The binder covers several short helices and an adjoining loop on a YdaS family helix-turn-helix protein from Comamonadaceae. This surface is largely polar, with lysines, arginines and asparagines around a loop tyrosine.

Target: MNLKNYLFTKDKQGRIDFAASCGTTLGHLTNVANGYRAASVELAVLIEQQSGGEVTRQELFPDRYARMWPELGLGVPVSNHIS

Starting antibody Fv: VH: QVQLPESGPRLVKPSETLSLTCSVSGESVSNEYGFWTWIRQHPGKGLEWIGNIDGEGDTDYSPSLKTRLTISIDTSKNQFYLRLNSATAADTAVYYCARRREDDDDDDGDSTVMAVWGQGTTVTVSS VL: DIVMTQSPLSLPVTPGEPASISCRSSQSLDFGSVGSKLDWYLQKPGQSPQLLIYLASNRYSGVPDRFSGSGSGTYFTLKISRVEAEDVGVYYCMQLREGLSTFGQGTKVEIK

Modelled complex:
Amino acid sequence: MNLKNYLFTKDKQGRIDFAASCGTTLGHLTNVANGYRAASVELAVLIEQQSGGEVTRQELFPDRYARMWPELGLGVPVSNHIS
Amino acid sequence: QVQLPESGPRLVKPSETLSLTCSVSGESVSNEYGFWTWIRQHPGKGLEWIGNIDGEGDTDYSPSLKTRLTISIDTSKNQFYLRLNSATAADTAVYYCARRREDDDDDDGDSTVMAVWGQGTTVTVSS
Amino acid sequence: DIVMTQSPLSLPVTPGEPASISCRSSQSLDFGSVGSKLDWYLQKPGQSPQLLIYLASNRYSGVPDRFSGSGSGTYFTLKISRVEAEDVGVYYCMQLREGLSTFGQGTKVEIK
């Protein structure tokens, strides 16, 4: 799910609370969702974690994720072993 | 209805600071979505992006100007500002403020896009 | 630093004929499923610029349907299906990907 669609499953307070759980503000997170700002690596990991995997690092870095995390670009299994 | 009149001195002497104000009405300058923007246009030339500021005060600057450039916001006056230090004749231009926003707090739909430009103000840098 | 290159820079037209303007970027403007972060603006003589097209292909509110945008990646096109006298001015593409924005040089459209 892309970040923009994920945020708009929530009411405004839910979006504020999600942004805070990621260590950021709603304004910054929305600008990331619209492609006006890049997420940091740390923010991208927190978004994936706090969304329960609904928003992935691949979705947040569609052009660069394979270079940043080679295991994701080559079909290497990730995420589900964390639980 | 968002309106963005620019104001400031029309004549700036070389080496002085070029300072402009964008007065915002119809929306809070602290709105968390999108950017408040400065753009300029030299005589007979195209548009040049100067920089952005968001409602939280975070800025992005044109690399060619960033060593001389400060953009700031004043939420109590609902204004944002351009300061360009050490002005030269090459800074003579029409200066625009602009607003670009893609979303609204209360929308559950896509594509709430707003783009508004001020009328522009001419600044001449000359002895 | 994303460079935007427009072609042509000058476009004399006859009213009623089609017009086409291209814009190339030095890097991809695509942003996942959101689309391509590219705007088209028109600056009519003596006026401030106005938005025509956003996200490469969406017409802004109030823009006539004779204007259309297309493209993705590094190549984009603005088309006017039948040019009218009110369409004269300078057309700019602008990328707005990830904090830094860049205008193309502009394409001056004028009546022959």
């Amino acid at each position: 799910m892309n970040l923009k669609n994920y945020l708009f499953t929530k009411d405004k307070q839910g979006r504020i609370d999600f942004a805070a759980s990621c260590g950021t503000t709603l304004g910054h997170l929305t600008n990331v969702a619209n492609g006006y700002r890049a997420a940091s690596v740390e923010l991208a990991v927190l978004i994936e974690q706090q969304s329960g995997g609904e928003v992935t690092r691949q979705e947040l870095f569609p052009d660069r994720y394979a270079r940043m995390w080679p295991e994701l670009g080559l079909g290497v299994p990730v995420s589900n072993h964390i639980s | 209805q968002v309106q963005l009149p620019e104001s400031g001195p029309r004549l700036v002497k070389p080496s002085e600071t070029l300072s402009l104000t964008c007065s915002v009405s119809g929306e809070s300058v602290s709105n968390e979505y999108g950017f408040w923007t400065w753009i300029r246009q030299h005589p007979g030339k195209g548009l040049e992006w100067i920089g952005n500021i968001d409602g939280e005060g975070d800025t992005d600057y044109s690399p060619s100007l960033k060593t001389r450039l400060t953009i700031s916001i004043d939420t109590s006056k609902n204004q944002f500002y351009l300061r360009l230090n050490s002005a030269t004749a090459a800074d003579t231009a029409v200066y625009y403020c602009a607003r670009r926003r893609e979303d609204d707090d209360d929308d559950d739909g896509d594509s709430t896009v707003m783009a508004v430009w001020g009328q522009g103000t001419t600044v001449t840098v000359s002895s | 630093d994303i460079v935007m290159t427009q072609s042509p820079l000058s476009l004399p037209v006859t009213p009623g004929e089609p017009a086409s303007i291209s814009c190339r970027s030095s890097q991809s403007l695509d942003f996942g499923s959101v689309g391509s972060k590219l705007d088209w603006y028109l600056q009519k003589p003596g006026q401030s610029p106005q938005l025509l097209i956003y996200l490469a292909s969406n017409r802004y509110s109030g823009v006539p349907d004779r204007f259309s945008g297309s493209g993705s990646g590094t190549y984009f096109t603005l088309k006017i299906s039948r040019v009218e006298a009110e369409d004269v001015g300078v057309y700019y593409c602008m990328q707005l990907r990830e904090g830094l924005s860049t205008f193309g040089q502009g394409t001056k459209v004028e009546i022959k």

Binder residues are marked VH or VL and numbered sequentially along each chain, and unmarked residues belong to the target. Nothing is measured in a lab: the structures are computed, and each effect is judged from the predicted interface. Each design is compared with the best so far, called the parent sequence, and its mutations carry forward only where stated.

Problem: Hypothetically, would VL E98→N make this binder worse or better at binding the target?

Solution: Worse, by prediction. In CDR-L3, the glutamate lies against A38, forms a salt bridge with R64 and shares a backbone hydrogen bond with G35. Asparagine is shorter and uncharged, but this design cannot be placed reliably on the target, so the cause is uncertain.

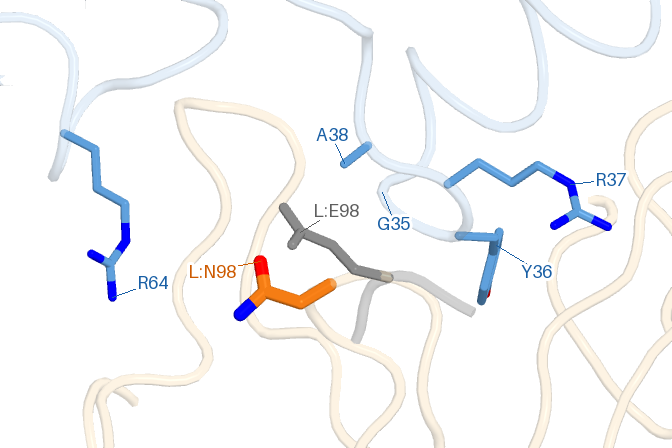
VL E98→N beside G35, A38 and R64, with the old side chain gray, the new one orange and target residues blue. Only one of the repeated predictions is pictured each time, with dashes for its possible hydrogen bonds; a bond that most other predictions lack is treated as absent in the text.

Problem: Is predicted binding improved by VH E32→D/VH E102→I/VL E98→Q?

Solution: It appears not; little changes. In CDR-H1, VH D32 shifts from G27 to T25 and H28. In CDR-H3, VH I102 gives up the glutamate's contacts with N34 and Y36, while VL Q98 keeps the G35 bond but loses A38 and R64. New contacts from VH T112 to Y36 and VL V34 to N34 may compensate.

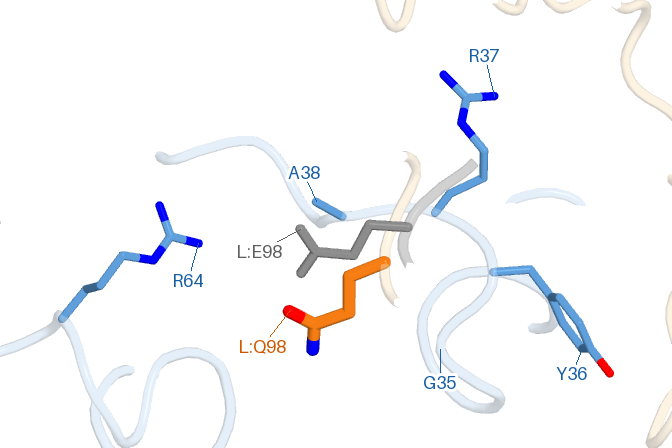
VL E98→Q beside G35, A38 and R64.

Problem: Is modelled binding better after VH D60→Y/VL V34→P/VL L96→K, or not?

Solution: No, it is far worse. Tyrosine removes a CDR-H2 charge that pairs with R37. Proline constrains CDR-L1 near A33, and lysine puts a charge where a CDR-L3 leucine grazes G35 and Y36. With no dependable structure for this design, no single mutation can be blamed.

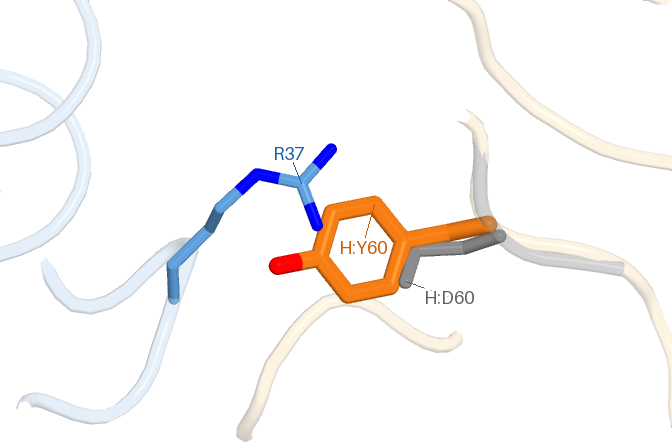
VH D60→Y near R37, with the variant laid onto the parent's pose.

Problem: Is VH R100→V/VH D107→S/VH D108→L predicted to strengthen or weaken binding?

Solution: Neither; predicted binding stays about the same. All three sit in CDR-H3. VH V100 replaces a hydrogen bond to Y36 with nonpolar contact, VH S107 skims F8 as the aspartate does, and VH L108 leaves the edge of F8 to settle against K4, L7 and T30. The added packing may be offset by lost hydrogen bonds, including that from VH E102 to Y36.

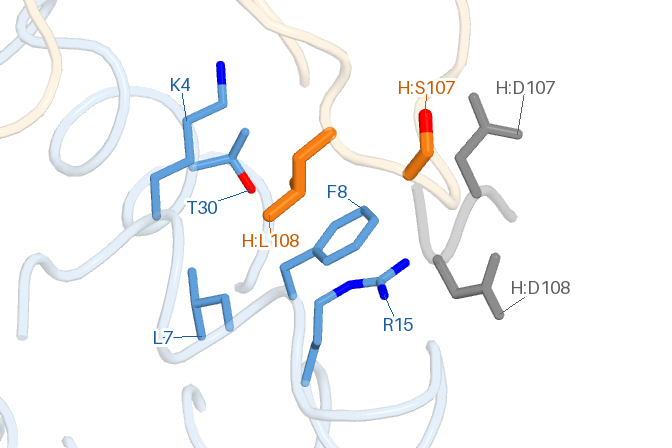
VH D107→S/VH D108→L near K4, L7, F8 and T30, with the old binder laid onto the new pose.

Problem: If we swap in VL V34→A, is the binder expected to hold the target any differently?

Solution: Not really. The CDR-L1 valine only brushes A33, and the smaller alanine rests on N34. VH D104 and VH G109 gain bonds to K4, yet these bring no clear predicted benefit.

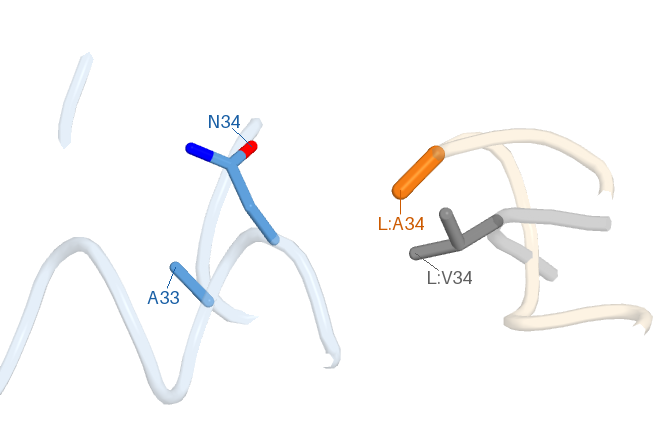
VL V34→A beside A33 and N34.

Problem: Would VH E32→D alone make predicted binding worse or better?

Solution: Neither. The shorter acid keeps the G27 contact and adds a hydrogen bond to T25 and a backbone hydrogen bond with N31. Elsewhere, VH D104 meets F8 while VL E98 leaves A38. The extra bonds are apparently not enough alone.

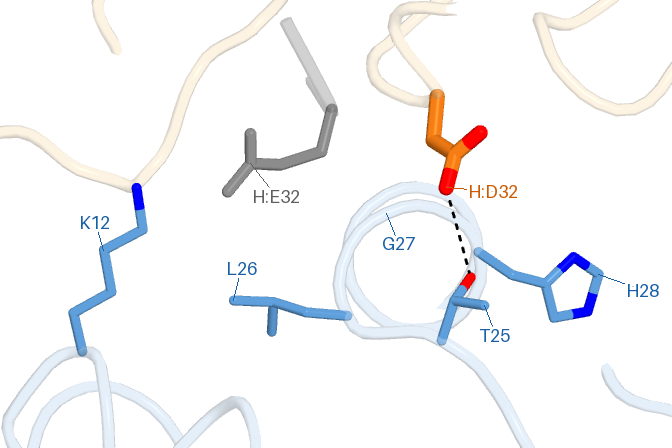
VH E32→D beside T25, G27 and H28.

Problem: Is this binder improved by VH E32→D/VH R100→Y/VH E102→I?

Solution: It appears so; predicted binding is better. VH D32 again bonds with T25 and N31. VH Y100 and VH I102 lie against Y36, replacing charged residues that hydrogen-bond to it, which suggests that its ring suits aromatic and nonpolar neighbors. VH Y33 also reaches L26, and VH S111 bonds to N34. This comparison cannot divide the credit, and all three mutations enter the parent sequence.

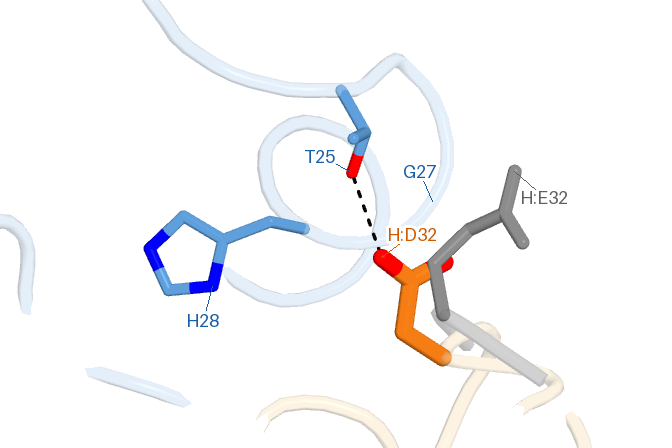
VH E32→D near T25, G27 and H28, with the old binder laid onto the new pose.

Problem: Is computed binding better after VH Y33→E/VH D54→N/VL G99→F, or not?

Solution: No, it is far worse. In the parent sequence, VH Y33 in CDR-H1 covers L26, G27 and T30, VH D54 in CDR-H2 pairs with R37, and VL G99 in CDR-L3 bonds backbone to backbone with Y36. Losing the ring, removing the charge or crowding the backbone could each hurt, but the new binding arrangement is too uncertain to tell.

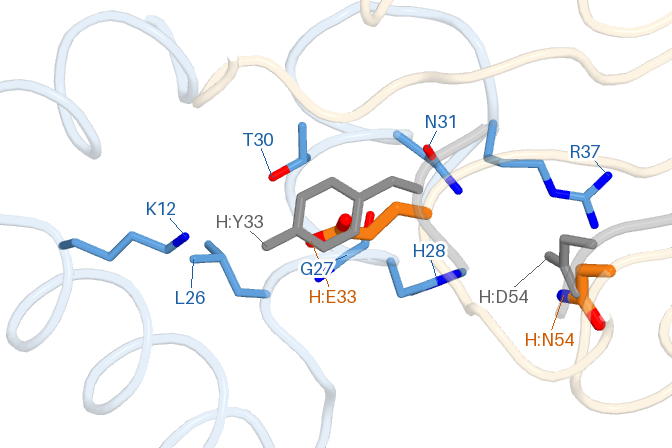
VH Y33→E/VH D54→N near L26, G27, T30 and R37, with the variant laid onto the parent's pose.

Problem: Is VH D32→E/VL F31→Y/VL E98→Q predicted to strengthen or weaken binding?

Solution: It is predicted to weaken it greatly. VH E32 keeps G27 but loses the bonds with T25 and N31, and VL Q98 loses the R64 salt bridge. In CDR-L1, VL Y31 covers N34 and G35 just as phenylalanine does. The lost polar contacts are plausible causes, though VL Q98 is tolerated in an earlier combination.

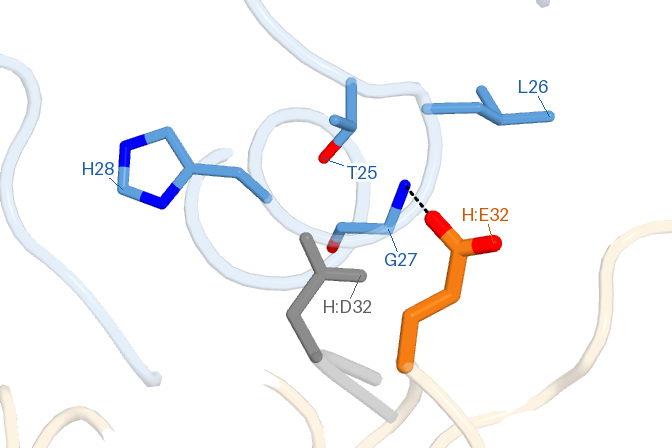
VH D32→E beside T25, G27 and H28.

Problem: If we swap in VH Y100→R, does the modelled binder hold on any differently?

Solution: Yes, its predicted hold is far weaker. The tyrosine lies against Y36, whereas the restored arginine finds no lasting partner. VH I102 also loses Y36, and VH D32 loses its N31 bond. This lone reversal shows that the tyrosine matters in this background, perhaps because its ring organizes the packing around Y36.

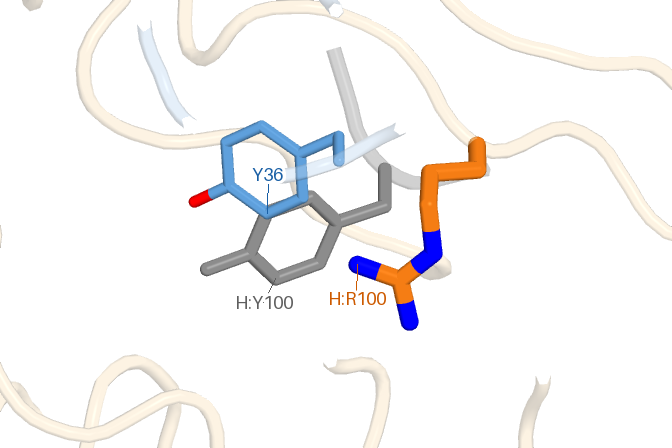
VH Y100→R beside Y36.

Problem: Hypothetically, would VL G32→A make binding worse or better?

Solution: Better, by prediction. This CDR-L1 glycine has no consistent contact with the target, and alanine only grazes N2. The contacts do not explain the gain, though alanine may steady the loop. The mutation joins the parent sequence.

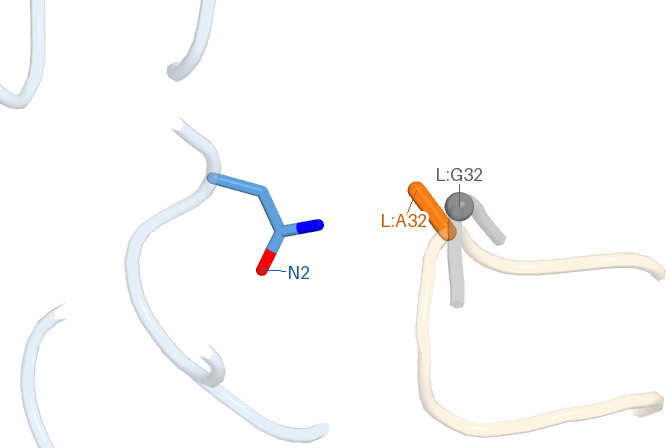
VL G32→A beside N2.

Problem: Is this binder improved by VH G34→P?

Solution: It appears not; predicted binding worsens sharply. The CDR-H1 glycine makes a backbone hydrogen bond with N31, while proline makes no stable contact. Proline lacks a backbone NH and restricts the chain, so it probably reshapes the loop. VH Y33 picks up N31 but leaves L26, and VH D104 loses its bonds to K4 and N34.

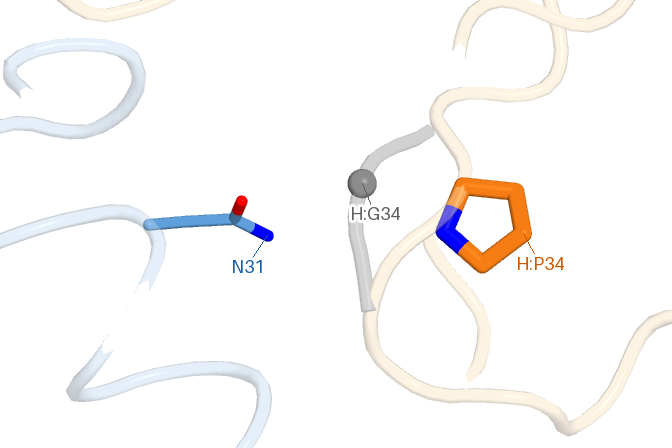
VH G34→P beside N31.

Problem: Is predicted binding better after VH Y33→N, or not?

Solution: No, it is much worse. Tyrosine spreads across L26, G27 and T30, whereas asparagine only skims G27, T30 and N31. Having no side chain, G27 likely leaves a shallow patch on the helix that a broad ring fills better than a small amide.

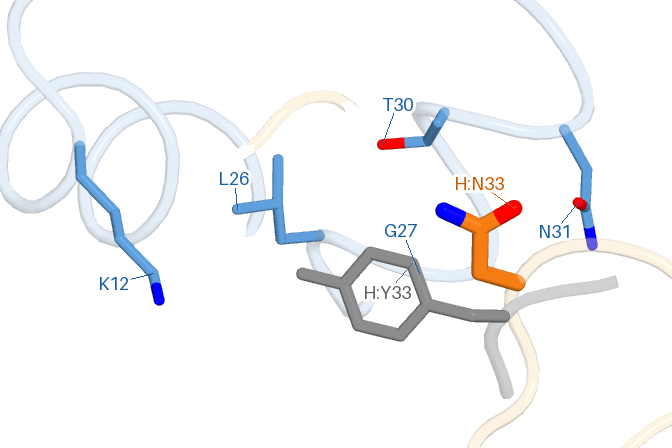
VH Y33→N beside L26, G27, T30 and N31.

Problem: Is VH Y33→R/VH F35→L/VH G109→S predicted to strengthen or weaken binding?

Solution: It is predicted to weaken it greatly. Arginine, like asparagine, hardly engages the helix. In CDR-H1, VH L35 contacts R37 where phenylalanine contacts Y36, and in CDR-H3, VH S109 loses glycine's backbone bond with K4. The effects cannot be separated, but they fit a preference for a ring at VH 33.

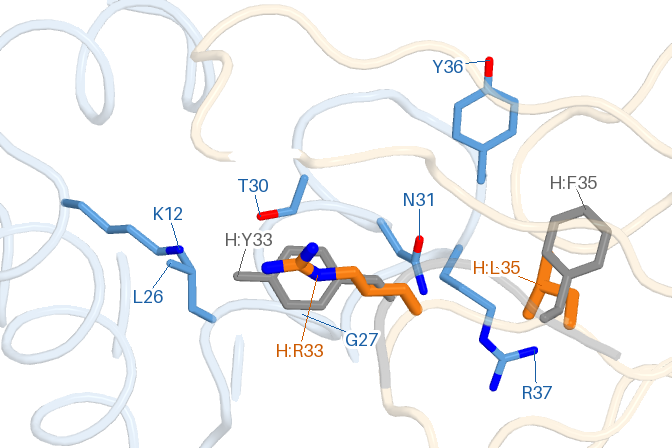
VH Y33→R/VH F35→L near G27, T30, N31, Y36 and R37.

Problem: If we swap in VH D60→E, is the binder expected to hold on any differently?

Solution: Not really; it is much as before. The longer acid still touches R37 but no longer forms the salt bridge. A new hydrogen bond from VH N52 to R37 may make up the difference.

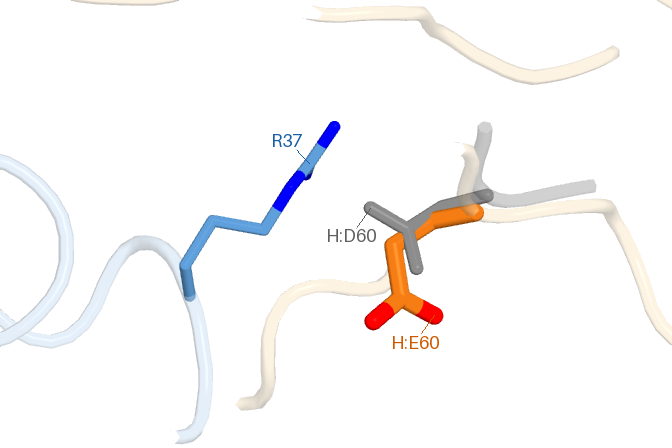
VH D60→E beside R37.

Problem: Would VH S111→T make predicted binding worse or better?

Solution: Better. Both residues hydrogen-bond to K4 and N34 from CDR-H3, so the direct contacts do not explain the gain. Threonine's branched side chain may steady the loop. Elsewhere, VH F35 gains R37, and VL K37 trades a hydrogen bond to Y36 for one to the G35 backbone. The mutation is kept.

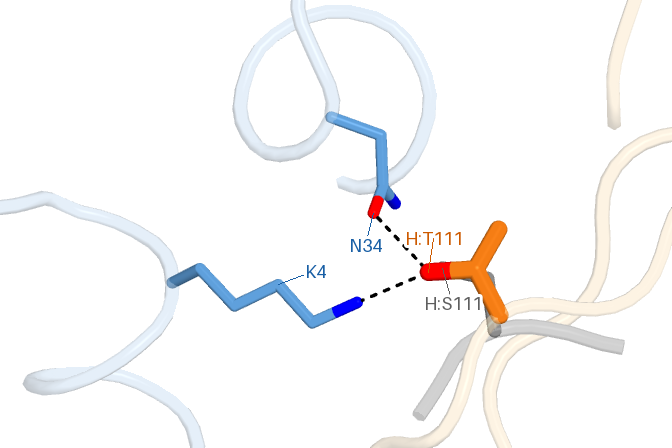
VH S111→T beside K4 and N34.

The best design overall carries VH E32→D/VH R100→Y/VH E102→I/VH S111→T/VL G32→A. Its interface is modelled with confidence, and it is predicted to bind far better than the starting Fv.

Final sequence: VH: QVQLPESGPRLVKPSETLSLTCSVSGESVSNDYGFWTWIRQHPGKGLEWIGNIDGEGDTDYSPSLKTRLTISIDTSKNQFYLRLNSATAADTAVYYCARYRIDDDDDDGDTTVMAVWGQGTTVTVSS VL: DIVMTQSPLSLPVTPGEPASISCRSSQSLDFASVGSKLDWYLQKPGQSPQLLIYLASNRYSGVPDRFSGSGSGTYFTLKISRVEAEDVGVYYCMQLREGLSTFGQGTKVEIK

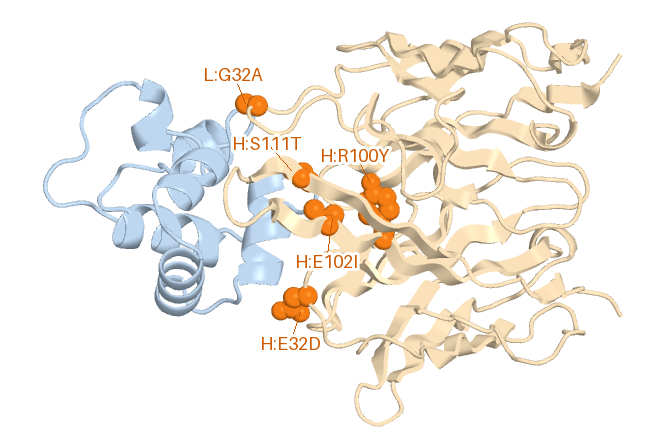
The whole final complex, with the target pale blue, the binder pale orange and side chains that differ from the start as orange spheres.

The predictions favor a binder that surrounds Y36 with aromatic and nonpolar side chains. The clearest case is VH Y100, accompanied by VH F35, VH I102 and VL L96. VL E98 and VL G99 hold the same target loop through its backbone, and acids at VH 54 and VH 60 face R37, with either aspartate or glutamate tolerated at VH 60.

From T25 to N31, they favor a short acid at VH 32, a broad ring at VH 33 and glycine at VH 34. Around K4 and N34, they favor polar partners such as VH D104 and VH T111, while VH D106 pairs with K12 and R15. At the rim, alanine is preferred to glycine at VL 32.

The single mutations to avoid, by prediction, are VH Y33→N, VH G34→P, VL E98→N and, once VH D32 and VH I102 are in place, a return to arginine at VH 100.